User: The target is a Rap1a immunity protein domain-containing protein from Betaproteobacteria.

Target sequence: MPHIHRSHFTWNLLRAAAAALALGLACNAASAMTLREMRALEKSDKKQGENYINYFLVGAMEGALEAHNQAVRNGAKPSICLNGRRLEPHMARSLFDTELKRNVGVYEADMSVQLVIANALTTVYAC

Starting nanobody: QVQLVESGGGLVQAGGSLRLSCAASGFSFDTALTHWYRQAPGKEREWVAAILASIGYIHYADSVKGRFTISRDNAKNTVYLQMNSLKPEDTAVYYCNVVYSPTVDIVEQYWGQGTQVTVSS

In silico complex, binder last:
């Protein structure tokens, strides 16, 4: 298939990586999104990159809650206490952005987006 | 009164292993975000690994993935860095860093004194 142009090779790789993450090679790909990768997506494709990142943050927030619930079922002390509150999907971006602003200098570029939002949850909804 | 004490550094030949410890007093690792950093002479400090102990999240820098393992022992209030397949480029002072945020308005960051790791070829 001779329709692929080499002049946009790096741009196509970034879109392919984002599409793979979105299409649910998710167990391995979701753990791979670093802050560096997130910022690259925002820079290279502002509209689609932002939408993908927002989707990813919702999954990361829900995943952190499930990891917490699993740890508590296995005997860990609770560390996230919602106290009847419901986390809405749109709150994921707000939690993430606020955590980065609050903790300037704590998060390195190679750290995962998941770690940032997980730490935000344990702080904002501390028991 | 918070103290972090690293230990376990030393001289080791390439391919060898070391286990670093970070023992805490004055707070519990259960709710803290803990990092290992390293700094080689003349270089910028480099992040190595992180653990968010409350939910068991663990993350590594690409340069150490598959060779280093971060873990904790709640009974001893200690975080570990198991370093395997060591290379000369792993030579550095290794630091334990803790970020403790008991509320959204409070961020406390603590550093240990560091422990030297030297990997000879």
């Amino acid at each position: 298939m001779p329709h692929i142009h080499r002049s946009h090779f790096t741009w196509n790789l970034l879109r392919a990586a984002a599409a793979a993450l979105a299409l649910g090679l998710a167990c391995n790909a979701a753990s791979a999104m670093t802050l560096r990768e997130m910022r690259a997506l925002e820079k290279s494709d502002k509209k689609q990159g932002e939408n993908y990142i927002n989707y990813f943050l919702v999954g990361a927030m829900e995943g952190a809650l499930e990891a917490h619930n699993q740890a508590v079922r296995n005997g860990a002390k609770p560390s996230i206490c919602l106290n009847g509150r419901r986390l809405e999907p749109h709150m994921a971006r707000s939690l993430f952005d606020t955590e980065l602003k609050r903790n300037v200098g704590v998060y390195e570029a190679d750290m995962s987006v998941q770690l940032v939002i997980a730490n935000a949850l344990t702080t904002v909804y501390a028991c | 009164q918070v103290q972090l004490v690293e230990s376990g550094g030393g001289l080791v030949q390439a391919g060898g292993s070391l286990r670093l410890s970070c023992a805490a007093s004055g707070f519990s690792f259960d709710t803290a975000l803990t990092h290992w950093y390293r700094q080689a002479p003349g270089k910028e400090r480099e992040w190595v690994a992180a653990i968010l102990a409350s939910i068991g999240y663990i993350h590594y820098a690409d340069s150490v993935k598959g060779r280093f393992t971060i873990s904790r022992d709640n009974a001893k209030n200690t975080v570990y860095l198991q370093m395997n397949s060591l290379k000369p480029e792993d030579t550095a002072v290794y630091y334990c860093n803790v970020v403790y945020s008991p509320t959204v308005d409070i961020v406390e960051q603590y550093w240990g004194q560091g422990t030297q790791v030297t990997v000879s070829s």

Nothing here is measured: all structures and effects on binding are a model's predictions.

Numbering sequentially along each chain, the nanobody's Leu52 in CDR2 rests on the target's Ala118 and Asn119. What does L52V do?

Model: It is predicted to boost binding and is carried forward. Val52 keeps only the contact with target Ala118. Nearby, binder Ala50 meets target Leu115, and binder Tyr57 trades target Ala64 for a hydrogen bond to Ser112. A compact side chain that branches near the backbone may help CDR2 settle against this helix.

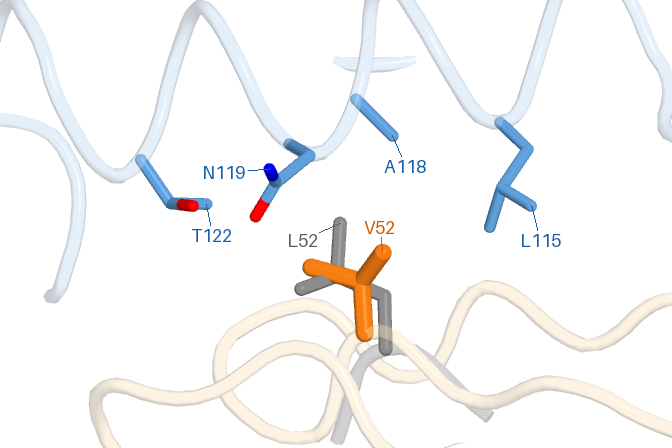
L52V beside target Leu115, Ala118 and Asn119, with the old side chain gray, the new one orange and target residues blue. These views use one predicted model apiece and draw its polar contacts as dashes; the text counts only contacts that most of the models share.

User: In CDR1, Leu33 lies against the target's Tyr107, Leu115 and Asn119. How does L33R fare?

Model: Computed binding goes down, so leucine stays. Arg33 forms a salt bridge with target Glu99 and hydrogen bonds to Asn103, Tyr107 and Thr123, but it leaves Leu115 and approaches the positive Arg102. The binder also shifts, losing CDR2 contacts. Repulsion and disturbed packing probably outweigh the new bonds.

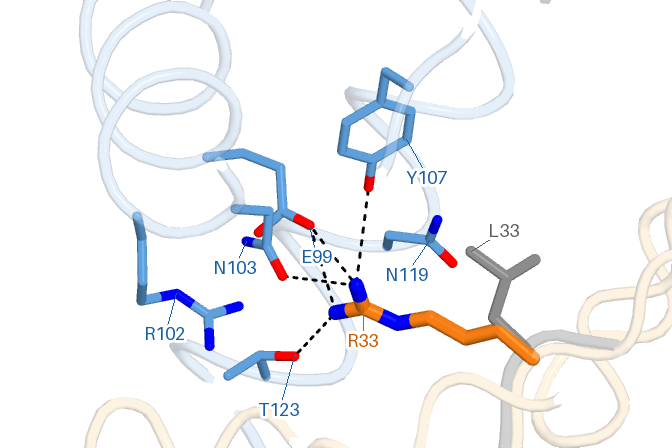
L33R, with the old binder overlaid on the new pose, near target Glu99, Arg102 and Tyr107.

User: Val107 in CDR3 touches the target's Arg102 and Asn103. What about V107T?

Model: This variant comes out ahead in the prediction and becomes the best design so far. Thr107 no longer packs against target Arg102 but hydrogen-bonds to Asn103. Threonine has nearly valine's shape, and its hydroxyl likely suits these polar neighbors better than a methyl group.

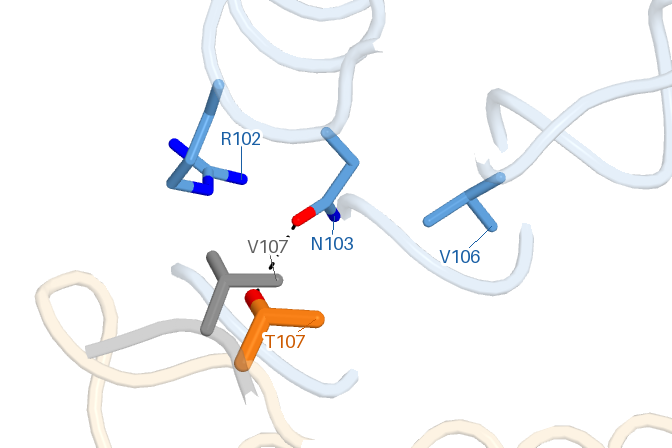
V107T next to target Arg102, Asn103 and Val106.

User: Ile55 in CDR2 contacts the target's Ala64, His68 and Ala118. Does I55M change anything?

Model: Predicted binding stays about level, and isoleucine is retained. Met55 keeps those partners and reaches target Thr122, while binder Asp30 gains a salt bridge to target Lys77. The added contacts bring no clear benefit, perhaps because a flexible methionine costs more to hold in place.

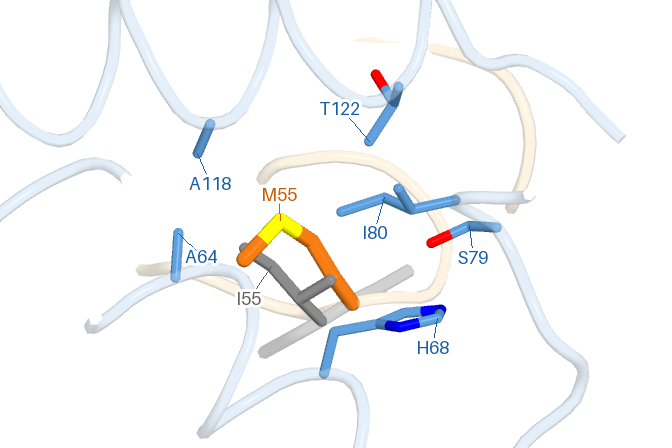
I55M among target Ala64, His68, Ala118 and Thr122.

User: Tyr57 in CDR2 hydrogen-bonds to target Ser112 and leans on Gln114 and Leu115. What happens with Y57R?

Model: The edit is predicted to destabilize the complex severely and is dropped. Arg57 loses all those partners and contacts only target Ala118. A flexible, charged chain seems a poor substitute for a ring that both covers the helix and positions a hydroxyl.

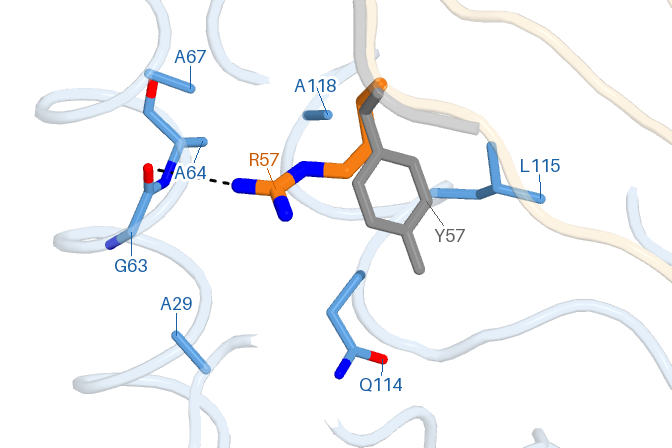
Y57R with target Gln114, Leu115 and Ala118.

User: The binder's Val52 sits against target Ala118. How does V52I compare?

Model: The two are about even in the prediction, so valine remains. Ile52 adds contacts with target Leu115 and Asn119, while binder Ile55 exchanges target Ala64 for Thr122. Isoleucine shares valine's branching at the beta carbon, which leucine lacks, and that shape may matter more than extra contact.

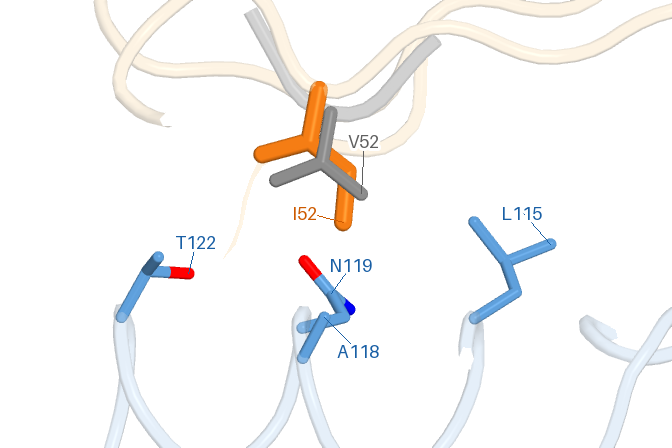
V52I facing target Leu115, Ala118 and Asn119.

User: Asp30 in CDR1 only grazes the target's Lys77 and Ser79. What follows from D30S?

Model: Computed binding is essentially unchanged, and the edit is not kept. Ser30 has no consistent partner on the target. The position appears peripheral, with its negative charge contributing little despite the nearby lysine.

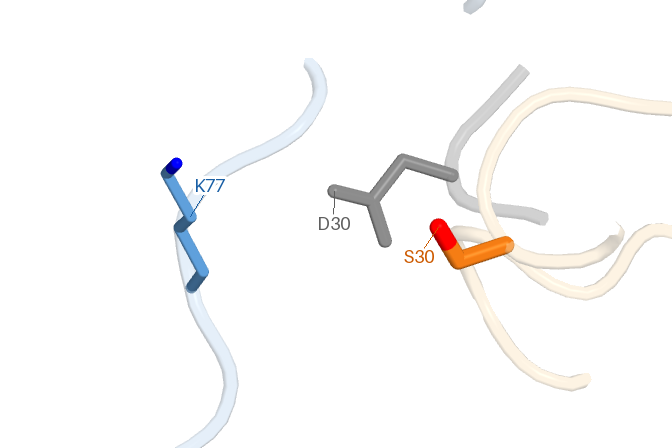
D30S near target Lys77.

User: What about V52A, at the binder valine that touches target Ala118?

Model: By the model, this variant is far less likely to bind, so valine stays. Ala52 merely brushes target Leu115 and Asn119. Binder Ala50 also loses target Leu115, and binder Tyr57 loses its bond to target Ser112. A lone methyl group is probably too small to fill the space and support the surrounding loop.

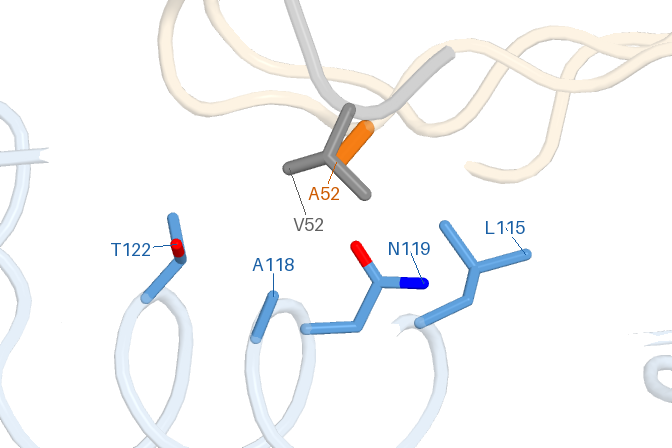
V52A opposite target Leu115, Ala118 and Asn119.

User: And V52Y, replacing the same valine against target Ala118?

Model: It comes out far behind in the prediction and is discarded. The model cannot place this binder reliably, so there are no new contacts to interpret. One plausible explanation is that the ring is too bulky to fit against the helix.

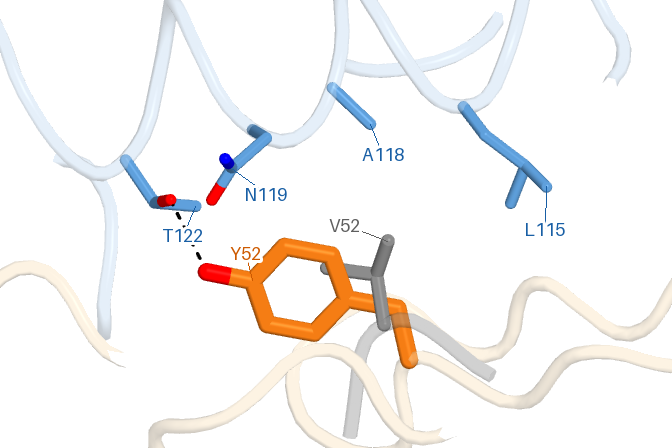
V52Y with target Leu115, Ala118, Asn119 and Thr122.

User: His35 in CDR1 rests on the target's Met111. What does H35I do?

Model: It is predicted to stabilize the complex, and the best design so far becomes L52V+V107T+H35I. Ile35 still contacts target Met111. In the framework, Trp47 gains a hydrogen bond to target Asp110, while Tyr37 loses its hold on target Glu108. A nonpolar side chain likely matches methionine better than the polar histidine ring does.

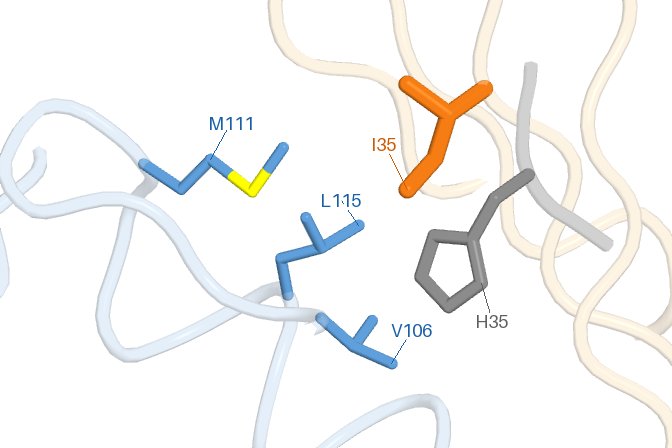
H35I beside target Val106, Met111 and Leu115.

User: Ile106 in CDR3 makes only glancing contact with target Arg102. How does I106T turn out?

Model: Predicted binding hardly moves, and isoleucine is kept. Thr106 has the same marginal contact with target Arg102. The side chain probably lies too far from the target for its polarity to matter.

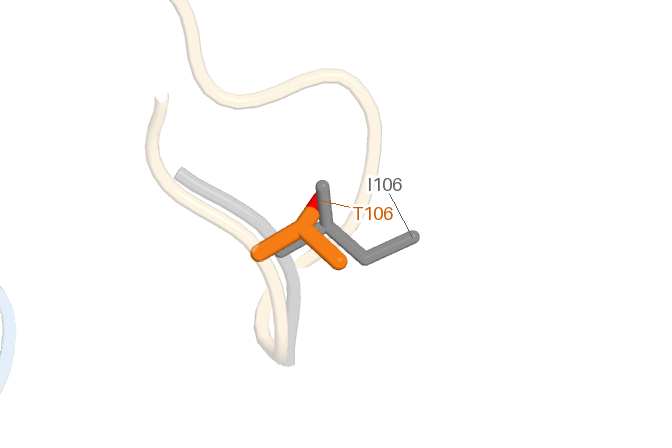
I106T, with no target residue close enough to be drawn.

User: Ser101 in CDR3 hydrogen-bonds to target Arg102 and touches Thr123. What is the effect of S101A?

Model: The variant is neither ahead nor behind in the prediction, so serine remains. Ala101 loses the hydrogen bond and only skims target Thr123, and binder Val104 loses target Val124. The bond apparently adds little, perhaps because water can satisfy the arginine just as well.

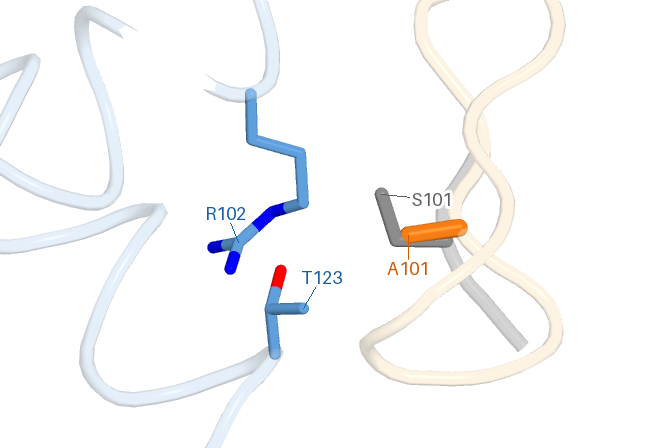
S101A alongside target Arg102 and Thr123.

User: The binder's Ile55 now contacts target Ala64, His68, Ile80 and Ala118. What about I55Q?

Model: Computed binding holds roughly steady, and the edit is not adopted. Gln55 loses target His68 but keeps the other partners, adding hydrogen bonds to Thr122 and the backbone of Ala118. These may simply repay the cost of taking an amide out of water. As with methionine, a similarly sized side chain seems acceptable.

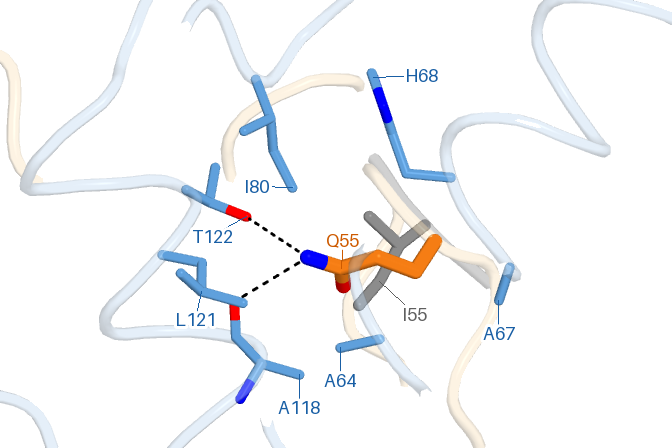
I55Q among target Ala64, Ile80, Ala118 and Thr122.

User: The binder's Tyr57 bonds to target Ser112 and now covers Gln114, Leu115 and Ala118. How does Y57D fare?

Model: It is predicted to diminish binding sharply, so tyrosine stays. Asp57 retains only target Ala118. Binder Leu33 and Val52 lose packing too, and new hydrogen bonds elsewhere do not compensate. Since both a positive and a negative replacement fare badly, losing the tyrosine is the likely shared cause, possibly worsened by placing a charge on a largely nonpolar patch.

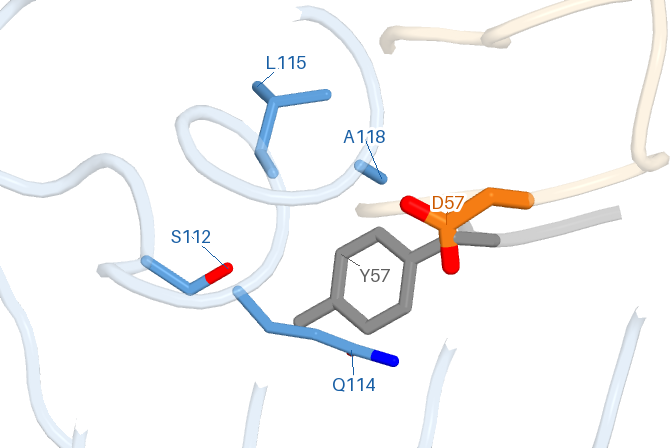
Y57D near target Ser112, Gln114, Leu115 and Ala118.

User: What does S101L do to the binder serine that meets target Arg102 and Thr123?

Model: The model makes this variant less likely to bind, and it is set aside. Leu101 presses against both target residues without the hydrogen bond, and binder Val104 loses target Val124. Alanine tolerates those same losses, so leucine's bulk in a polar spot is the more likely problem.

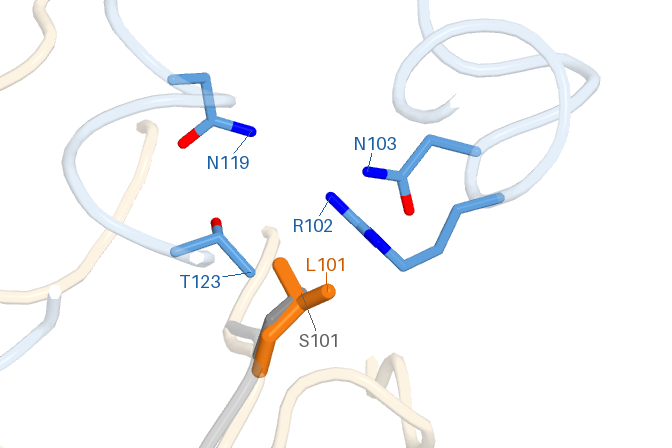
S101L next to target Arg102, Asn103 and Thr123.

User: The binder's Leu33 spans target Tyr107, Leu115 and Asn119. What happens with L33V?

Model: Computed binding goes down, and leucine is retained. Val33 reaches only target Asn119, although binder Tyr37 regains its hydrogen bond to target Glu108. Valine and arginine both give up target Leu115, which suggests that this position needs a nonpolar side chain with leucine's reach.

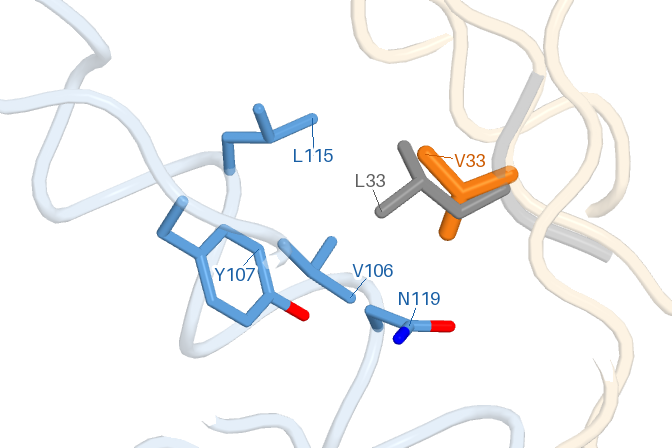
L33V facing target Tyr107, Leu115 and Asn119.

User: Which design is best overall?

Model: It is H35I+L52V+V107T, which comes out far ahead of the starting nanobody in the prediction and has a confidently modelled interface.

Final sequence: QVQLVESGGGLVQAGGSLRLSCAASGFSFDTALTIWYRQAPGKEREWVAAIVASIGYIHYADSVKGRFTISRDNAKNTVYLQMNSLKPEDTAVYYCNVVYSPTVDITEQYWGQGTQVTVSS

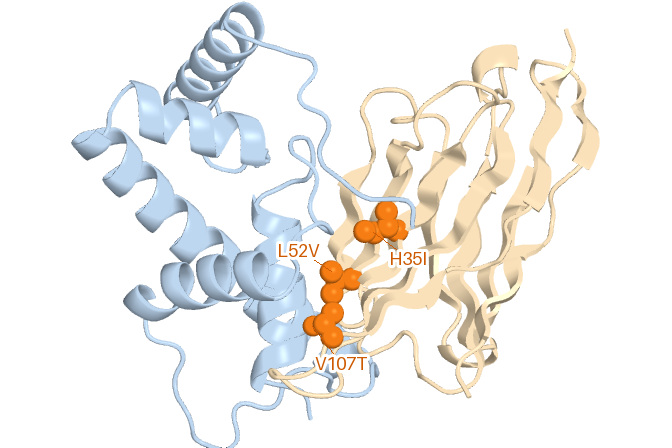
The final complex, with the target pale blue, the binder pale orange and the side chains changed by H35I+L52V+V107T as orange spheres.

User: What does this target want from a binder?

Model: The predictions favor closely fitted, mostly nonpolar packing around the target helix bearing Leu115, Ala118 and Asn119. Binder positions 33, 52 and 57 appear to carry that interface. Position 33 favors leucine, which reaches target Tyr107 and Leu115. Position 52 favors a medium, beta-branched side chain, valine or isoleucine. Position 57 favors tyrosine, lying on the helix and hydrogen-bonding to target Ser112.

Around this core, the predictions favor matching the local chemistry: nonpolar binder Ile35 against target Met111, and polar binder Thr107 against target Arg102 and Asn103. Binder position 101 suits a small residue, serine or alanine. Position 55 accepts isoleucine, methionine or glutamine, and positions 30 and 106 are indifferent to the edits tried.

By the model, the things to avoid in the binder are charged replacements at 33 or 57, a shorter side chain at 33, a tiny or aromatic one at 52, and bulk at 101. Extra hydrogen bonds and salt bridges do not reliably raise predicted binding, least of all when they come at the expense of the central packing.